# Streptomyces cyclase/dehydrase (putative): a case study in binder recognition

The target is a putative Streptomyces cyclase/dehydrase from Bacillota, and the sequence shown may be one domain of it.

Target sequence: MCREERSRKKKKEGAVLMPCVEESLWIRGTVGDVYALASRMEDYPLFMRDVRAVRIVERGDGFTLTDWETDVDGRSFRWRERDEFYPDEGRIVYRQVSGDVKRFEGEWRFQATEGGCHVTLTVDFDLGIPMLGPLLHPLLMKKVRENSRSMLLAIKEKIEG

Starting binder: NKEKEEEEEEKLIALIAKVKKRMKTGGNPDLRKEVKKELEKIFPDKSPNVIALLLDLILEALK

Predicted structure:
């Protein structure tokens, strides 16, 4: 949960905690097709500009362990990620198991709608820098939000074609 | 640990204030390099990519 969002939400509603970033997009396609594309993360470098590599380290029953390399502001961030797949729930749950940042994790949700699929991607992201404060935190959130939205837009474009 | 995190926070806040003052007086072509070194001292366990991102955030925020 993002500290700033937690604090703001507590004031307004008294207890609801939210992740750092939540981005969503409607895609003209079935949940099955959108889920299948989103789950084949080793293919992301083929159609996502900022994803340099995703390599399968291990594939098990309902999960993968992958090594990622992505471009953030011209710098190559690397991590190992565990993804757990729940296709019957329309969910993918992910977390960093090791890498450049202290923690990032979250989930994908896929919901059937009239004529398409509503995809929500949440990111709980921590650089491991205590108390970024009101000056730096919004800028970090903007970068994380832009990255998340870029991934969703790439999936939308690939599906819709 | 809590005490270490509080110390890091205090040093970061002080560094940001110093950078803000330096940017207002202008004219230091080595400011980015100097700030990077200070960040590495404050956060010796963070990767170069994390330090570079933090530096970019600081400079962007103070423009």
């Amino acid at each position: 949960m993002c500290r700033e969002e937690r604090s703001r939400k507590k004031k307004k509603e008294g207890a609801v905690l939210m992740p750092c970033v939540e981005e969503s997009l409607w895609i003209r396609g079935t949940v099955g097709d959108v889920y299948a594309l989103a789950s084949r993360m080793e293919d992301y470098p083929l159609f996502m500009r900022d994803v340099r590599a995703v390599r399968i380290v291990e594939r098990g029953d309902g999960f993968t362990l992958t090594d990622w390399e992505t471009d953030v502001d011209g710098r190559s961030f690397r991590w190992r990620e565990r993804d757990e797949f729940y296709p019957d729930e329309g969910r993918i749950v992910y977390r960093q198991v090791s890498g450049d940042v202290k923690r990032f994790e979250g989930e994908w949700r896929f919901q059937a709608t009239e004529g398409g699929c509503h995809v929500t991607l949440t990111v709980d992201f921590d650089l491991g820098i205590p108390m970024l404060g009101p000056l730096l935190h919004p800028l970090l959130m903007k970068k994380v939000r832009e990255n998340s939205r870029s991934m969703l837009l790439a999936i939308k474009e690939k599906i819709e074609g | 640990n809590k005490e270490k995190e509080e110390e890091e926070e205090e040093k970061l806040i002080a560094l940001i204030a110093k950078v803000k003052k330096r940017m207002k007086t202008g004219g230091n072509p080595d400011l980015r390099k100097e700030v990077k070194k200070e960040l590495e001292k404050i956060f010796p366990d963070k990767s170069p990519n994390v330090i570079a991102l933090l530096l970019d955030l600081i400079l962007e925020a103070l423009k």

Nothing here was tested at the bench: the structures and the effects on binding alike are a model's predictions.

## E5A

Carrying E5A, the complex with the target was predicted to be as stable as the best design so far, which at this point was the starting binder. The swap was not carried forward. Residue 5 lies in the binder's first helix, where E5 made only light contact with the target's K102 and P130. A5 kept a light touch on P130 and lost the one on K102. The swap removed a negative charge near a lysine, but the contact was probably too slight for that to matter.

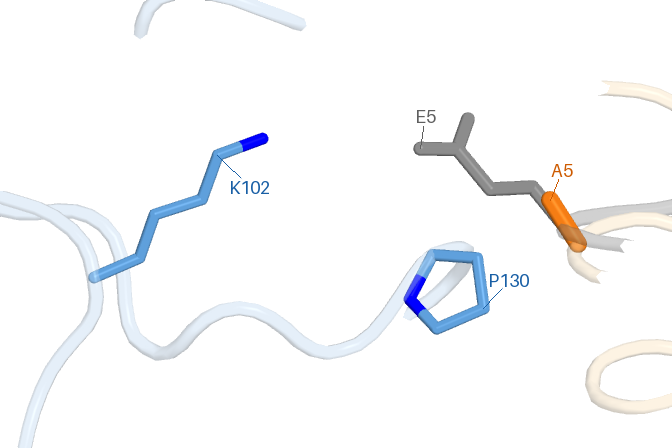
Close-up of E5A, with the old side chain in gray, the new one in orange and the target's K102 and P130 in blue. In every panel, a dashed line is a polar contact in that particular model; the text goes by what most predictions agree on, which may be fewer bonds.

## L57I, E60L and A61L

With L57I, E60L and A61L, the binder was expected to bind far less tightly, and the starting binder remained the best design so far. All three positions are in the binder's third helix. L57 had packed against the target's L139, L140 and K143; E60 had packed on L139 and formed a salt bridge with K143; A61 had rested on L135. None of the replacements was placed with confidence, so their contacts cannot be compared. One plausible cost is that L60 has no charge to offer K143, but the three swaps cannot be told apart.

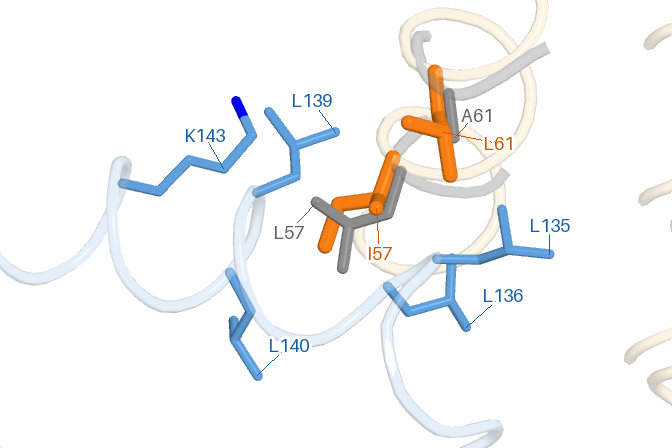
Close-up of L57I and A61L, with the target's L135, L136, L139, L140 and K143.

## N49W, V50D and L57I

The N49W, V50D and L57I swaps were predicted to hurt binding badly, and the candidate was set aside. N49, in the third helix, had used its side chain to hydrogen-bond to the backbone of the target's S76, had bonded to D100 as well, and had packed on F77. Its neighbor V50 had packed on L127, and L57 on L139, L140 and K143. The model gave no reliable position for any of the new side chains. V50D would put a charge where a greasy side chain had met a leucine, a likely penalty, though its share of the loss is unknown.

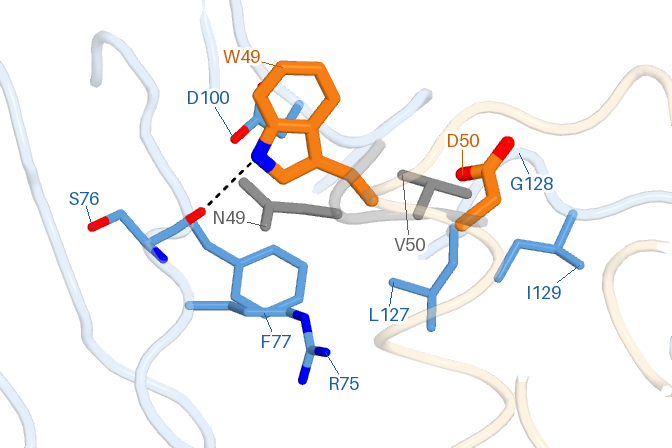
Close-up of N49W and V50D, with the target's R75, S76, F77, D100, L127, G128 and I129.

## E8Q

The E8Q change was predicted to be neutral for binding, and the best design so far was left as it was. E8 sits in the first helix and grazed the target's P130. Q8, almost the same size but uncharged, grazed it too. Proline has no charge to answer a glutamate, which may be why losing the charge made no difference.

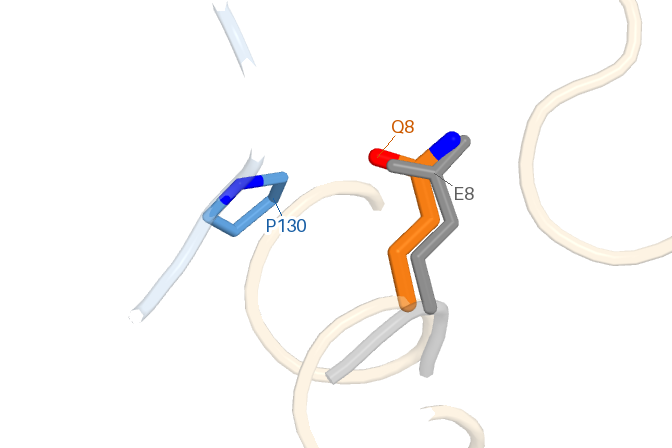
Close-up of E8Q, with the target's P130.

## E5D, E9K and L57K

Introduced into the best design so far, E5D, E9K and L57K together produced a large predicted loss in binding, so none was kept. E5 had touched the target's K102 and P130 lightly, E9 had packed on M131, and L57 had packed on L139, L140 and K143. No replacement settled into a dependable predicted position. K57 would bring a positive charge to a place where a greasy side chain had met two leucines and a lysine. That is a reasonable suspect, but this candidate does not isolate it.

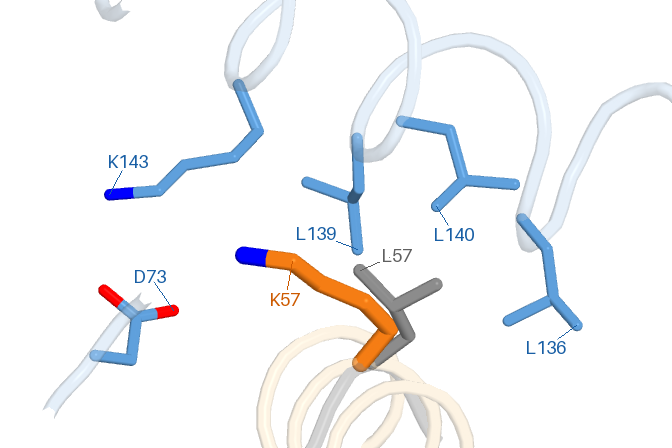
Close-up of L57K, with the target's D73, L136, L139, L140 and K143.

## L57K and I58V

Following L57K and I58V, the binder–target complex showed badly impaired predicted binding, and the best design so far did not change. Here the new side chains could be seen. K57 held on to the target's L140 but gave up L139 and K143, while V58 still packed on L136, as I58 had. Nearby, the binder's L53 exchanged its contacts with L127 and K143 for one with L140. E9 and L12 in the first helix gained packing on L132 and P130, evidently without making up the difference. A charged chain among the target's leucines probably accounts for part of the loss, though I58V was changed at the same time.

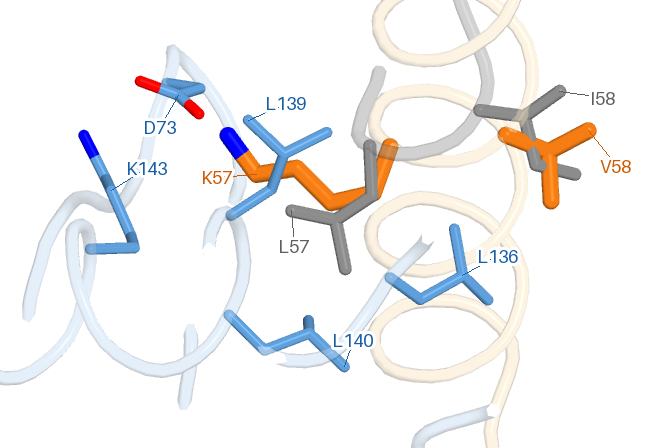
Close-up of L57K and I58V, with the target's D73, L136, L139, L140 and K143.

## L53V

Carrying L53V, the complex was predicted to be as stable as the best design so far, and leucine stayed at this position. L53, in the third helix, had packed on the target's F77, L127 and K143. V53 kept F77 and L127 but no longer reached K143, as might be expected of a shorter side chain. The binder's S47 also gained packing on D100. Two of the three original contacts survived, which may explain the even result.

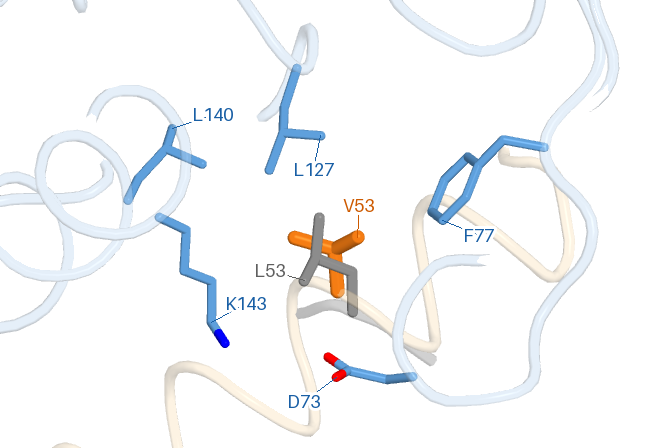
Close-up of L53V, with the target's D73, F77, L127, L140 and K143.

## E5A and E9G

With E5A and E9G, the binder was expected to bind more tightly, and this pair became the best design so far. A5 now packed on the target's P130, where E5 had made only light contact. G9, which has no side chain, merely brushed P130 and M131, where E9 had packed on M131. Both swaps removed a negative charge from a part of the first helix that faces mostly uncharged residues, which may have helped. E5A alone had been predicted neutral, so E9G seems to matter, either by itself or in combination with A5.

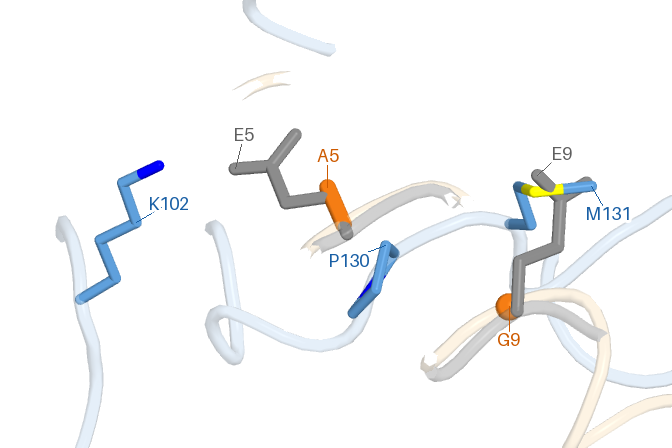
Close-up of E5A and E9G, with the target's K102, P130 and M131.

## A52V, L54M and L57E

The A52V, L54M and L57E swaps were predicted to hurt binding severely, and the pair A5 and G9 stood without them. In the third helix, A52 had packed on the target's R75, L54 on I129, and L57 on L139, L140 and K143. None of the three new side chains was confidently placed. E57 could in principle attract K143, yet it would also set a charge beside two leucines. That may be the greater cost, but the other two swaps could have contributed.

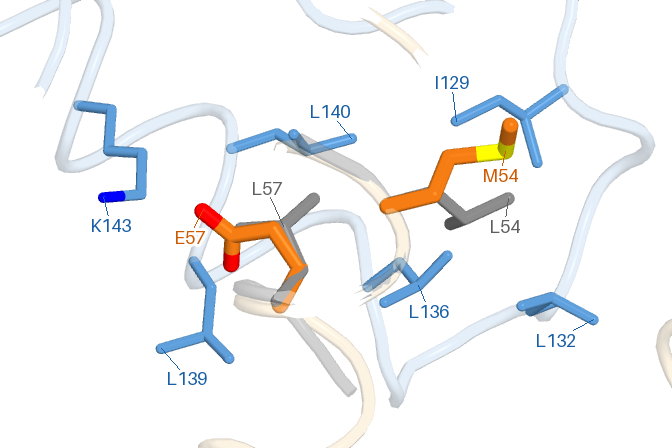
Close-up of L54M and L57E, with the target's I129, L132, L136, L139, L140 and K143.

## F43Y, K46R and L57V

The F43Y, K46R and L57V change was predicted to hurt binding, so the best design so far kept its original residues. F43 and K46 belong to the loop before the third helix. Y43 stayed packed on the target's I129 but lost P130. R46 kept its side-chain hydrogen bond to the backbone of G128 and its packing on I129, losing only the packing on G128. V57 gained L136 and lost L140. Valine is smaller than leucine and may fill this site less well, though the loop swaps may share the blame.

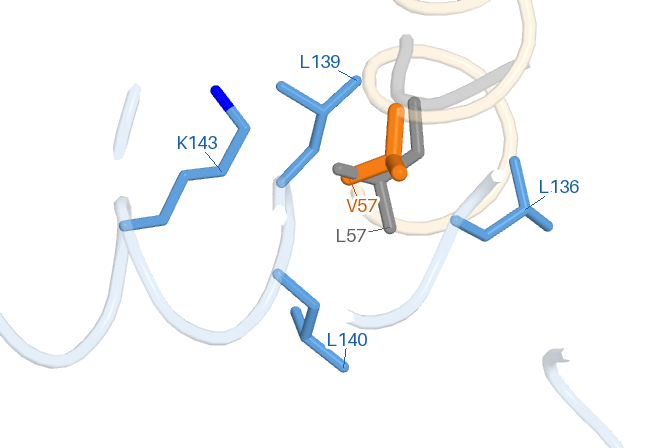
Close-up of L57V, with the target's L136, L139, L140 and K143.

## D56W

Introduced into the best design so far, D56W produced no net change in predicted binding and was not adopted. D56, in the third helix, had formed a salt bridge with the target's R75. W56 gave that up and packed instead on D73, R75 and K143. Around it, the binder's L53 and L57 lost their packing on K143, and E60 lost its salt bridge with the same lysine, while L12 gained L132 and L136. The broad contact of a large aromatic side chain may have roughly paid for the lost charge pairing.

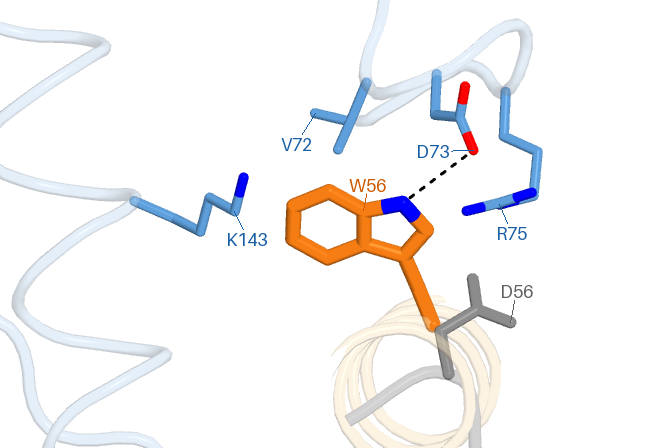
Close-up of D56W, with the target's V72, D73, R75 and K143.

## E6A, V50F and E60R

Following E6A, V50F and E60R, the complex showed severely impaired predicted binding, and all three were dropped. A6 kept the light contact that E6 had made with the target's M131. F50 still packed on D100 and I129, but it traded L127 for V101. R60 kept its packing on L139 and found a salt bridge with D73, but it lost the one with K143 and now sat near that lysine with the same charge. This repulsion is a likely contributor. The binder's K46 also lost its hydrogen bond to the backbone of G128, and no single swap can be held responsible.

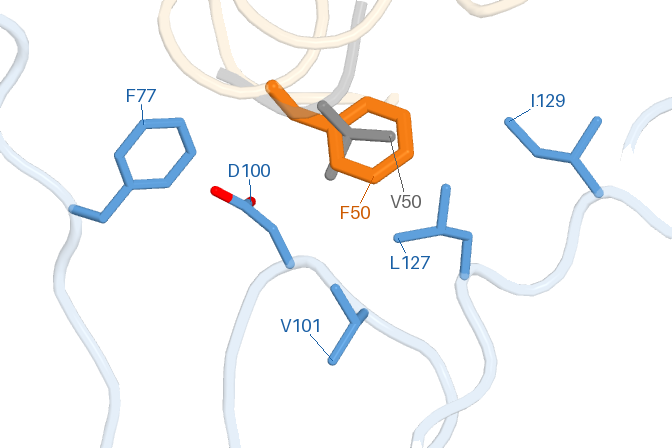
Close-up of V50F, with the target's F77, D100, V101, L127 and I129.

## F43V, A52G and E60R

Carrying F43V, A52G and E60R, the complex was predicted to be far less stable than the best design so far, which therefore stood. V43 had no lasting contact with the target, where F43 had packed on I129 and P130. G52 only skimmed R75, and R60 lost both the packing on L139 and the salt bridge with K143. Each swap weakened a contact, and smaller side chains at 43 and 52 would be expected to cover less of the target. The individual costs remain unknown.

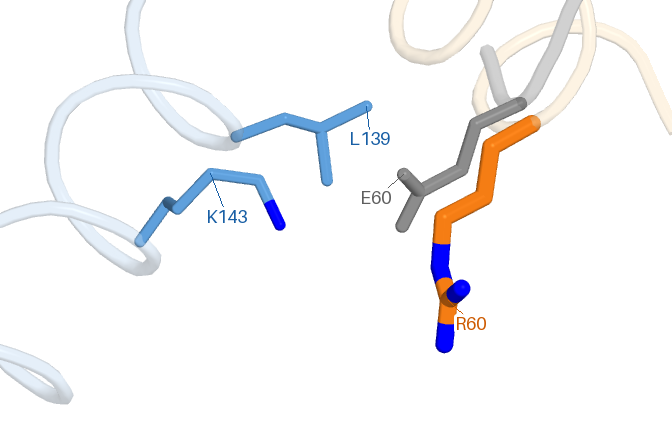
Close-up of E60R, with the target's L139 and K143.

## E10D and L57I

With E10D and L57I, the binder was expected to bind less tightly, and neither swap was retained. D10, in the first helix, touched the target's M131 as lightly as E10 had. I57 kept L139 and K143 but lost L140. Isoleucine is as greasy as leucine but branches closer to the backbone, so shape may be what counts here. The nearly unchanged contact at residue 10 points the same way, without proving it.

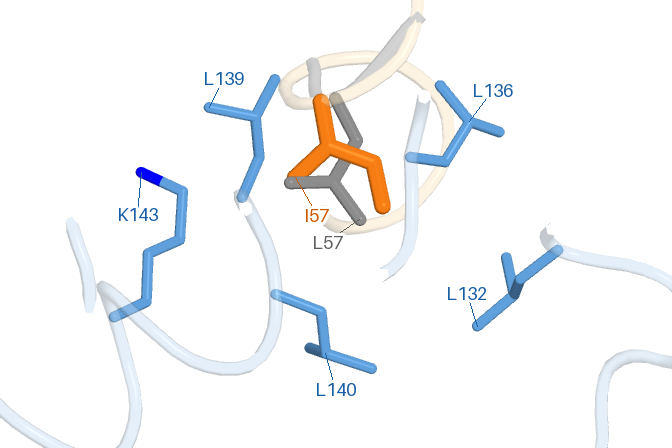
Close-up of L57I, with the target's L132, L136, L139, L140 and K143.

## I58L

The I58L swap was predicted to hurt binding, and isoleucine was kept. This was a single change in the third helix, so the effect belongs to it. I58 had packed on the target's L136, whereas L58 scarcely met it. The binder's K46, in the loop, also lost its packing on G128. The two side chains are equally greasy and have the same number of atoms, so the difference probably lies in their shape.

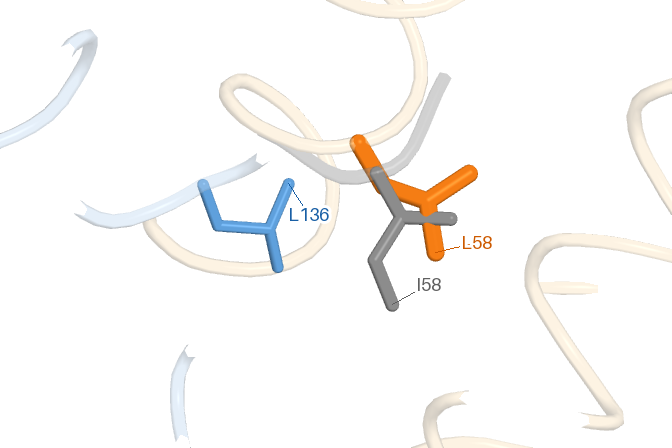
Close-up of I58L, with the target's L136.

## A5G and L54W

The A5G and L54W change was predicted to hurt binding, leaving the best design so far in place. G5 barely met the target's P130, on which A5 had packed. W54 kept I129 and added L127 and G128, yet its surroundings shifted: the binder's F43 lost I129, K46 lost its hydrogen bond to the backbone of G128, and I16 lost L136. L12 and I13 gained some packing in the first helix. The bulk of tryptophan may have displaced its neighbors, but A5G could also have contributed.

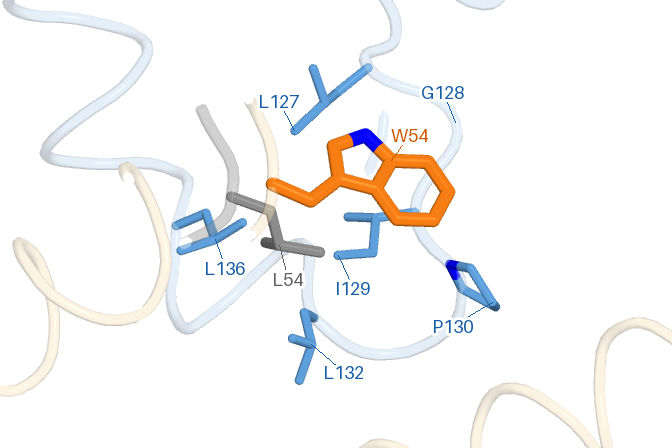
Close-up of L54W, with the target's L127, G128, I129, P130, L132 and L136.

## L53F

Introduced into the best design so far, L53F produced a predicted gain in binding and was carried forward. L53 had packed on the target's F77, L127 and K143. F53 kept all three and added V72, D73, R75 and L140. The binder's N49 lost its packing on F77 and its hydrogen bond to D100, but the trade was still predicted to be favorable. A larger, aromatic side chain probably covers more of this surface. The swap was made alone, so the gain can be credited to it.

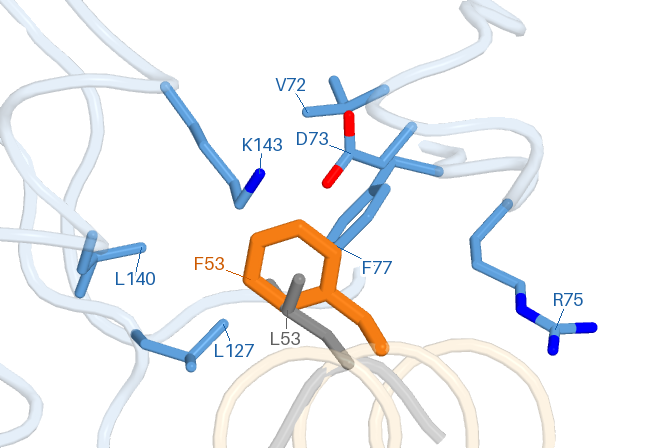
Close-up of L53F, with the target's V72, D73, R75, F77, L127, L140 and K143.

## F43Y, K46V and A52L

Following F43Y, K46V and A52L, the complex showed improved predicted binding, and the trio joined the best design so far. The contacts do not readily show why. Y43 kept I129 but lost P130. V46 gave up the side-chain hydrogen bond to the backbone of the target's G128 and touched L127, G128 and I129 only lightly. L52 packed on R75, as A52 had. Elsewhere, the side chain of the binder's S47 turned from bonding with that of D100 to bonding with its backbone, and also packed on D100. The gain belongs to the three swaps together.

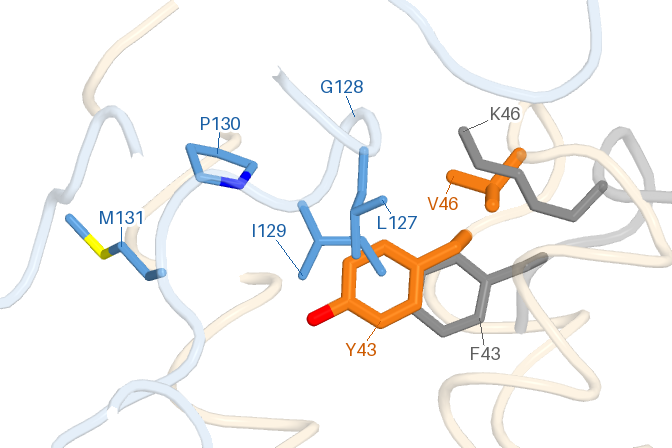
Close-up of F43Y and K46V, with the target's L127, G128, I129, P130 and M131.

## L57F

Carrying L57F, the complex was predicted to be far less stable than the best design so far, and leucine stayed. L57 had by now packed on the target's L136, L139, L140 and K143. F57 kept only L139 and L140. The binder's E6 and L12 also lost their packing on M131 and L132. The larger ring probably fits this site poorly, and since nothing else was changed, the loss can be assigned to the swap.

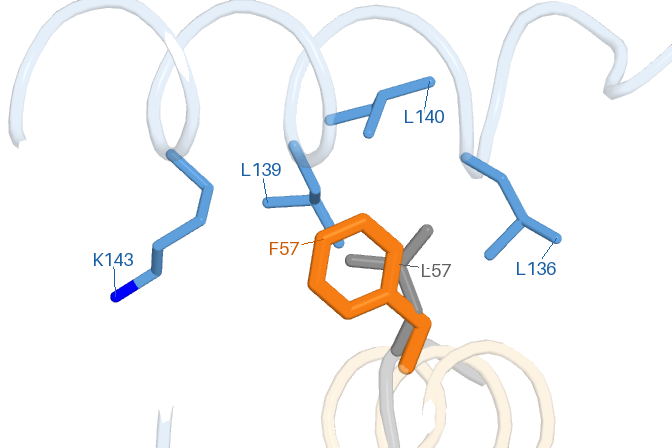
Close-up of L57F, with the target's L136, L139, L140 and K143.

## The final design

The overall best design carries E5A, E9G, F43Y, K46V, A52L and L53F, and it is predicted to bind far more tightly than the starting binder.

Final binder: NKEKAEEEGEKLIALIAKVKKRMKTGGNPDLRKEVKKELEKIYPDVSPNVILFLLDLILEALK

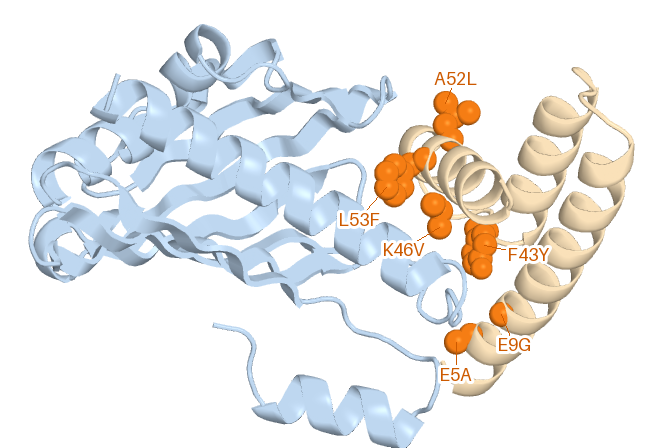
The whole final complex, with the target in pale blue, the binder in pale orange and the side chains that differ from the start shown as orange spheres.

## What this target wants from a binder

The predictions favor a third helix that presents a greasy face to the target, with a few charges placed beside it. Position 57 is the most demanding. Leucine there packs on L136, L139, L140 and K143, and every candidate that replaced it was predicted to do worse, although only phenylalanine was tried alone. Position 58 favors isoleucine against L136; leucine, tested alone, was predicted to be worse. Position 53 has room for more: valine was neutral, while phenylalanine brought a gain.

At position 60, glutamate pairs with K143. Leucine and arginine appeared there only in candidates that fared far worse, always with other swaps, so keeping the negative charge is sensible but not proven. D56 pairs with R75, yet tryptophan was predicted to do equally well. N49, V50, L54 and A61 are best left alone, since their replacements appeared only in losing combinations.

In the loop, an aromatic residue at 43 packs on I129, and valine there belonged to a candidate that did far worse. Tyrosine at 43, valine at 46 and leucine at 52 are supported only as a set. In the first helix, small residues at 5 and 9 are favored together near P130 and M131.

Above all, the predictions advise against putting charge among the target's leucines, and against assuming that a bigger side chain, or one equally greasy, will fit.